Editing a nanobody against a Bacteroidaceae DUF3791 protein

The target was a DUF3791 domain-containing protein from Bacteroidaceae, and the sequence used may represent just one domain of it.

Target sequence: MDKQIRDIAYFISFCIEQYMNEKGIDENQVISIFSEHNILDYLNEHYEVLHTQSRQWLIAEIDEIINKSKKQ

Starting nanobody (VHH), 126 residues: EVQLLESGGGLVQAGDSLRLSCAASGRTSGVLAMGWFRQAPGKEREFVAAIIVMINLTYYADSVKGRFTISRDNAKNTVYLQMNSLKPEDTAIYYCAASNSYNWYYLDDEDGYDYWGQGTQVTVSS

A model of the two together, with the target as the first chain:
Amino acid sequence: MDKQIRDIAYFISFCIEQYMNEKGIDENQVISIFSEHNILDYLNEHYEVLHTQSRQWLIAEIDEIINKSKKQ
Amino acid sequence: EVQLLESGGGLVQAGDSLRLSCAASGRTSGVLAMGWFRQAPGKEREFVAAIIVMINLTYYADSVKGRFTISRDNAKNTVYLQMNSLKPEDTAIYYCAASNSYNWYYLDDEDGYDYWGQGTQVTVSS
Repeated sequence: MDKQIRDIAYFISFCIEQYMNEKGIDENQVISIFSEHNILDYLNEHYEVLHTQSRQWLIAEIDEIINKSKKQ
Repeated sequence: EVQLLESGGGLVQAGDSLRLSCAASGRTSGVLAMGWFRQAPGKEREFVAAIIVMINLTYYADSVKGRFTISRDNAKNTVYLQMNSLKPEDTAIYYCAASNSYNWYYLDDEDGYDYWGQGTQVTVSS
């Protein structure tokens, strides 16, 4: 498996895990939320910028995307 | 539980193409990734290709890069393996596998998958 692809997969897994811990919800709930709001695609598409950001910043960014999607 | 059914195997000549299908049924809403493995006679089962179901992220073994393409039909919970420029070395039983885990770092390892199909035979004669 290509190192870049493995790194992206690891980053996405990290975001899922950190969001679980921050919100106190299980992995199925997080995956459902991320799927509904296209968060997985966002994390994959913007990996190069996002993986350098802090945990706290990433959680806030994810919450912002989710809030914008709900207003549609 | 998830059930996987492979189809499309057969006997072909070197240089031919073949497309395998893997249909998932049951509680498929929890399937996050799918992959193909193969086992040649007398050898250990080896990784071929994988796809993360919800994003455009695909993985290939070095031995098949440029010849095989994994793809997915979102509407049918079906994954395909398009095999071009087949070689006798590609002769094996091909297994479909599915994962309900978000630990996608392990998708080239059998341990990354929770469900397995029965396999379909591909035989490539010289």

The site was mostly helical, running from I5 to N44, with M1 and D2 in a loop at the N-terminus. It mixed hydrophobic residues (I5, I12, I16, M20, I31, L40) with polar and charged ones (R6, S13, E27, D41). Both chains are numbered sequentially, with no antibody numbering scheme.

All structures and outcomes here were computed, and none has been tested experimentally. Each design was made from the best one so far, the incumbent, and compared with it. Edits always refer to nanobody residues.

1. L57E ranked worse than the starting design. In CDR2, L57 had rested against the target's I5, whereas the glutamate variant could not be placed on the target reliably. A charged side chain probably made a poor partner for that hydrocarbon surface.

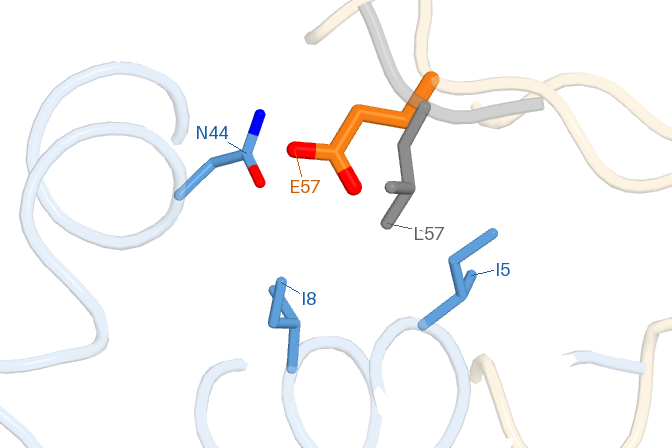
L57E, overlaid on the earlier pose near target I5, I8 and N44; in the close-ups the old side chain is gray, the new one orange and target residues blue. Here and below, any dashes link polar atoms that lie close in one sampled model; only those that persist from model to model count as bonds in the text.

2. L32V and Y59I together gave a poorer predicted binder. L32 in CDR1 had touched the target's I31, and Y59 in CDR2 had lain against its M1 and I5. Both replacements were hydrophobic but smaller, and no dependable pose emerged. The loss could not be assigned to either edit alone.

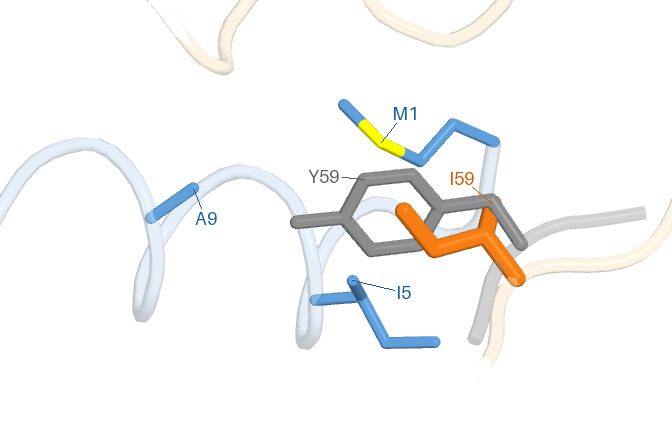
Y59I with target residues M1, I5 and A9.

3. Y59R had a negative predicted effect. The tyrosine's contacts with target M1 and I5 gave way to an uncertain binding mode. Arginine may have been unwelcome because it brought a positive charge to a nonpolar patch near the target's own R6.

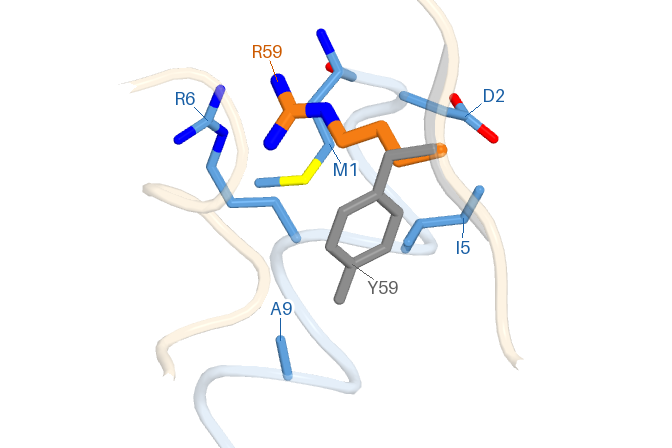
Y59R, superimposed on the earlier pose, with target M1, D2, I5, R6 and A9.

4. I55G left the ranking about unchanged. I55 in CDR2 had leaned on target L40, D41 and N44, while glycine only grazed L40 and D41. Nearby, the nanobody's M54 reached target I31 and its L57 traded I5 for N44, while its Y102 lost close packing with S13. These adjustments may have compensated for the missing side chain. The starting design remained the incumbent.

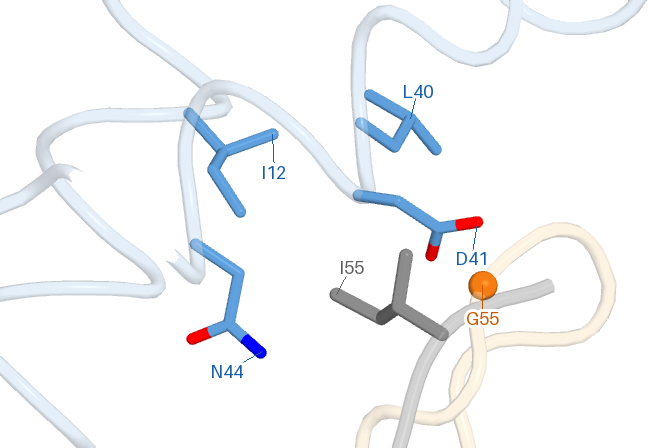
I55G with target residues I12, L40, D41 and N44.

5. With W104K, the modelled interface deteriorated. The tryptophan in CDR3 had sat against the target's I12, and the lysine variant had no well-defined position on the target. A flexible, charged chain was probably a poor substitute for a broad ring on this hydrophobic surface.

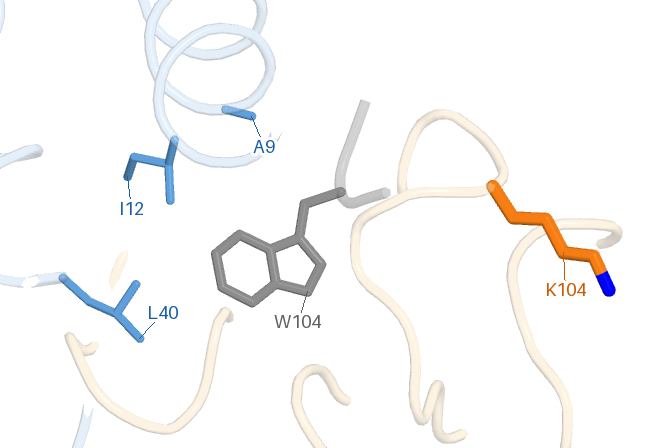
W104K, placed on the earlier pose, beside target A9, I12 and L40.

6. M54Y made no appreciable difference to predicted binding and was not kept. M54 in CDR2 had contacted target S35 and L40, but tyrosine met I31 instead, and the nanobody's I55 lost touch with N44. The ring seemed to have exchanged one patch of surface for another without net gain.

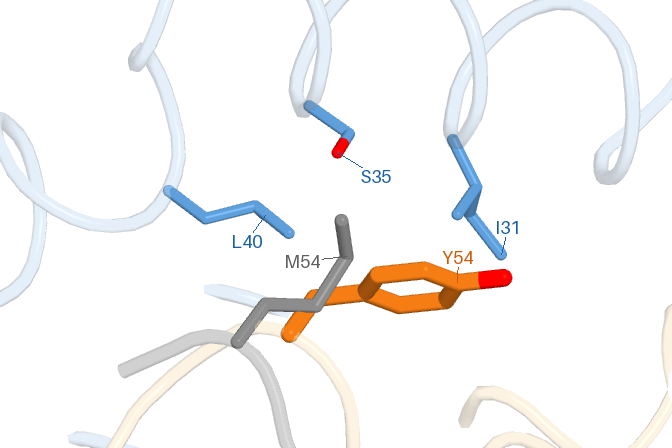
M54Y with target residues I31, S35 and L40.

7. L57S was predicted to diminish binding. As with glutamate, replacing the leucine that touched target I5 left the complex without a trustworthy pose. Serine is uncharged, so charge alone could not account for both results. The loss of leucine's hydrophobic bulk was the likelier common cause.

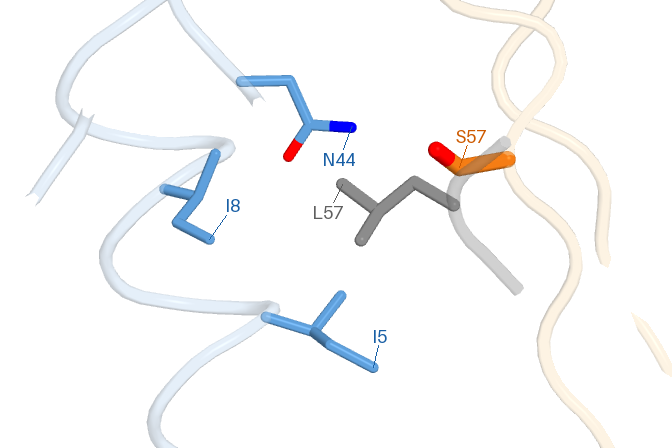
L57S with target residues I5, I8 and N44.

8. V53L and Y106L together ranked better, and this design became the incumbent. Neither position 53 in CDR2 nor 106 in CDR3 touched the target consistently, before or after. Elsewhere, the nanobody's Y105 gained contact with target S13 and its I55 lost contact with N44. These small shifts did not explain the gain. An effect on loop shape was possible, and neither edit could be credited separately.

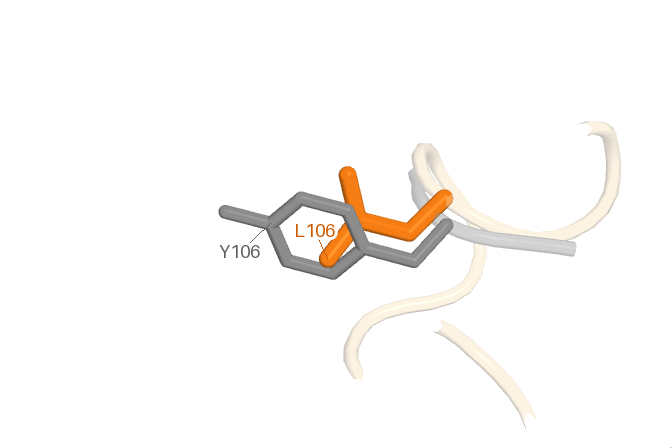
Y106L, with no target residue near enough to be drawn.

9. W104Y improved the modelled interface and was carried forward. In the incumbent, W104 had lain against target I12 and L40. Tyrosine held on to I12, met A9 and formed a backbone hydrogen bond with S13, while the nanobody's Y59 also reached A9. The smaller ring may have let CDR3 settle more snugly against the helix while still covering its hydrophobic face.

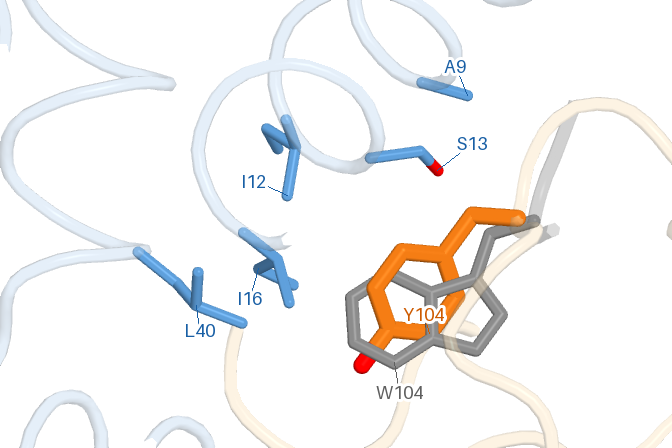
W104Y with target residues A9, I12, S13, I16 and L40.

10. M54W ranked far worse. Tryptophan touched the same target residues as methionine, S35 and L40, and the only contact lost was between the nanobody's Y59 and target A9. That hardly explained so large a drop. Tyrosine had been tolerated here in an earlier background, so any crowding would have reflected the larger double ring or the intervening edits.

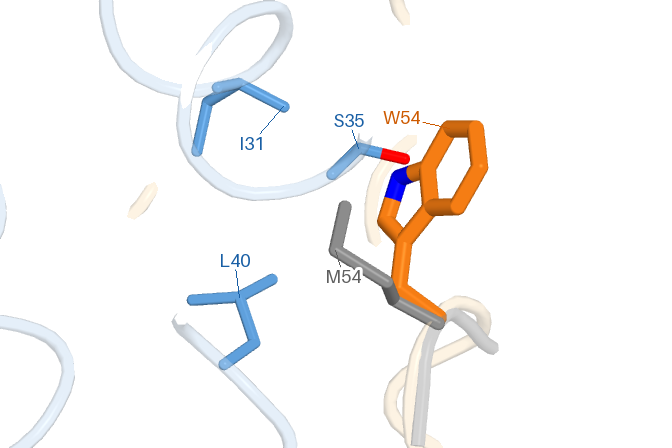
M54W with target residues I31, S35 and L40.

11. Combining L32R with Y104L produced a much poorer predicted binder, with no reliable pose. L32R put a charge where leucine had met target I31. Y104L removed the ring from a residue that had touched target A9 and I12 and made a backbone hydrogen bond with S13. Either edit, or both, could have been responsible.

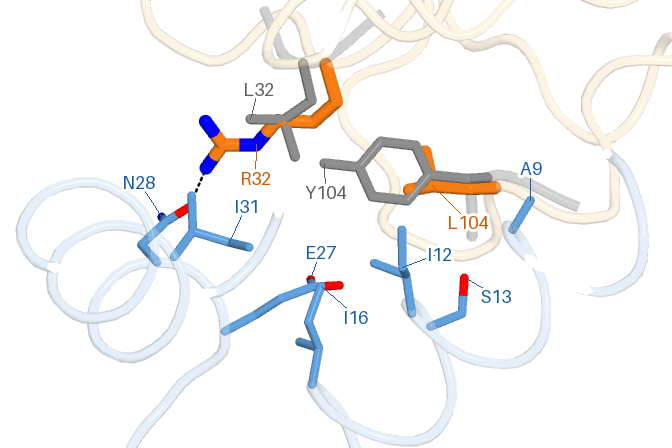
Y104L and L32R with target A9, I12, S13, I16, E27, N28 and I31.

12. The predicted effect of L32F was strongly negative. Leucine had fitted against target I31, but with phenylalanine the nanobody's placement became uncertain. This edit isolated position 32 and suggested that being hydrophobic was not enough: leucine's size and shape probably mattered too.

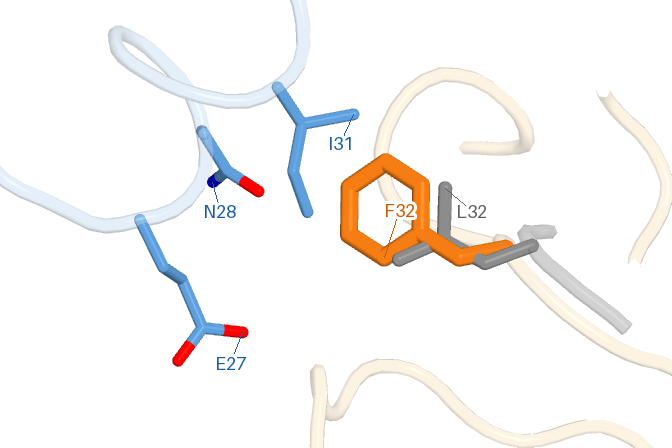
L32F with target residues E27, N28 and I31.

13. Y104N was predicted to diminish binding sharply. No convincing pose remained to compare with tyrosine's contacts at target A9, I12 and S13. A small polar amide would cover little of that largely nonpolar surface. Alongside the lysine result and, less cleanly, the leucine one, this pointed to a preference for an aromatic ring.

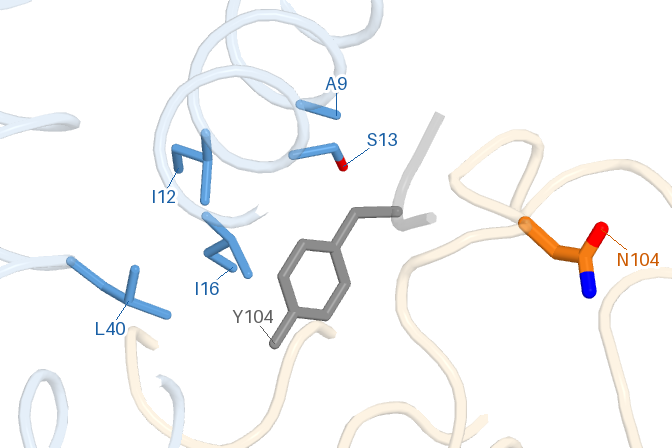
Y104N, overlaid on the earlier pose, with target A9, I12, S13, I16 and L40.

14. Y59L ranked worse. Leucine kept the contacts with target M1 and I5 but not A9. The nanobody's L57 reached target I8, its D62 hydrogen-bonded to the backbone of M1, and its Y102 gained a backbone hydrogen bond with E27. However, its Y105 lost both contact with A9 and a backbone hydrogen bond with R6. Losing that bond may have outweighed the additions.

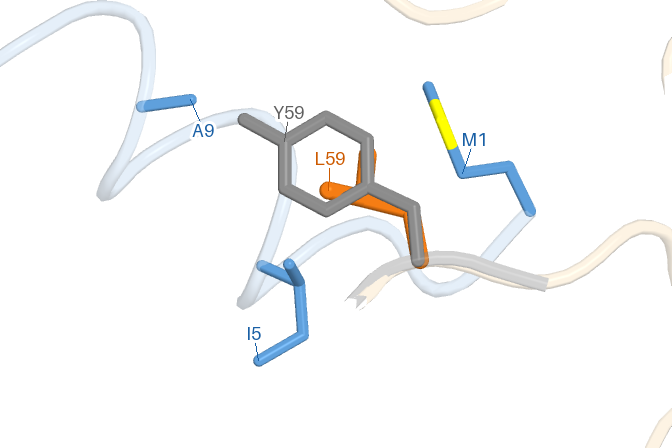
Y59L with target residues M1, I5 and A9.

15. With Y102W and D108E, both in CDR3, the modelled interface deteriorated greatly. Like tyrosine, W102 touched target S13, I16, M20 and E27 and made a backbone hydrogen bond with S13; it also reached E17 and hydrogen-bonded to E27. E108 retained the contact with target M1 and the salt bridge with R6, adding a hydrogen bond to the M1 backbone. Yet the nanobody's Y105 again lost A9 and its bond with R6. The larger residues may have displaced the loop, though their effects could not be separated. Extra contacts did not guarantee a better rank.

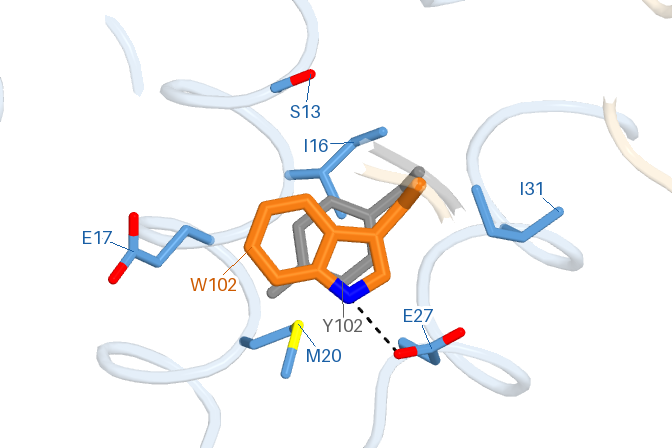
Y102W with target residues S13, I16, E17, M20, E27 and I31.

16. Y59T was predicted to boost binding greatly and became the incumbent. Threonine kept target M1 and I5, while both it and the nanobody's Y105 ended up out of contact with A9. In CDR3, L107 now touched target M1, and D108 hydrogen-bonded to that residue's backbone. Unlike with Y59L, the bond between Y105 and target R6 survived. A compact, uncharged residue may have let the target's N-terminus nestle against CDR3 in a way the larger alternatives did not.

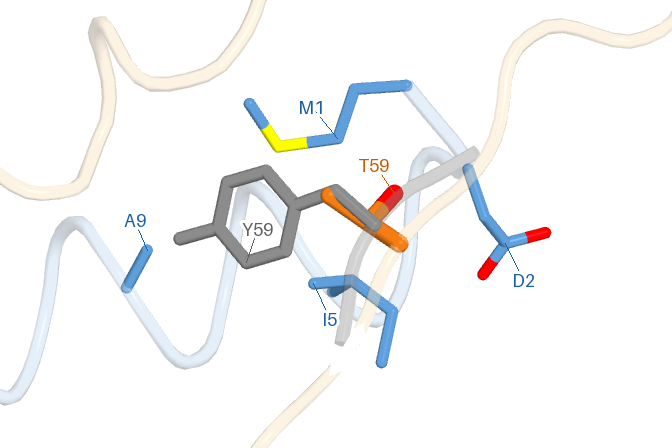
Y59T with target residues M1, D2, I5 and A9.

Design 16 was the best overall, carrying V53L, Y59T, W104Y and Y106L. It ranked far better than the start and had a confidently predicted interface, which also included a salt bridge from framework K65 to target D2.

Final sequence: EVQLLESGGGLVQAGDSLRLSCAASGRTSGVLAMGWFRQAPGKEREFVAAIILMINLTTYADSVKGRFTISRDNAKNTVYLQMNSLKPEDTAIYYCAASNSYNYYLLDDEDGYDYWGQGTQVTVSS

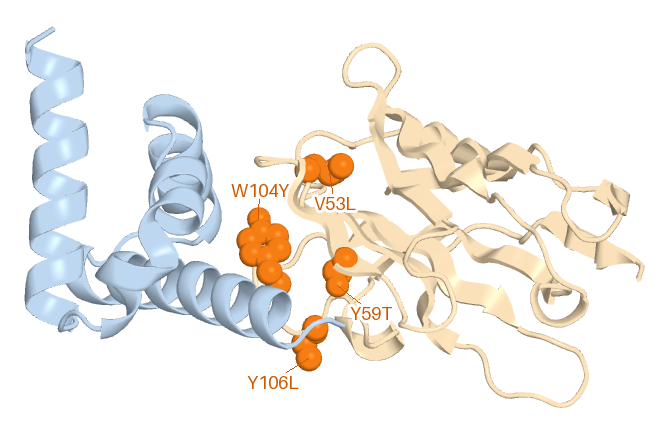
The whole final complex, with the target pale blue, the nanobody pale orange and side chains that differ from the start as orange spheres.

The predictions favored a binder whose CDR3 lay along the target's first helix. At nanobody position 104 they preferred an aromatic ring, tyrosine above tryptophan, over target A9, I12 and L40. Y102 covered the stretch from S13 to E27, Y105 met Y10 and S13 and made a backbone hydrogen bond with R6, and D108 paired with R6's charge. Those residues were never varied alone, so their roles rest mainly on the modelled contacts.

Around this core, the predictions favored leucine at 32 against target I31, leucine at 57 against I5, and a small threonine at 59 beside M1 and I5. Methionine suited position 54 near target S35 and L40. Position 55 tolerated glycine, and the leucines at 53 and 106 helped as a pair without steady target contact. The changes to avoid were charged or polar replacements at 57, charged or small polar ones at 104, arginine or leucine at 59, phenylalanine at 32, tryptophan at 54, and enlarging 102 and 108 together.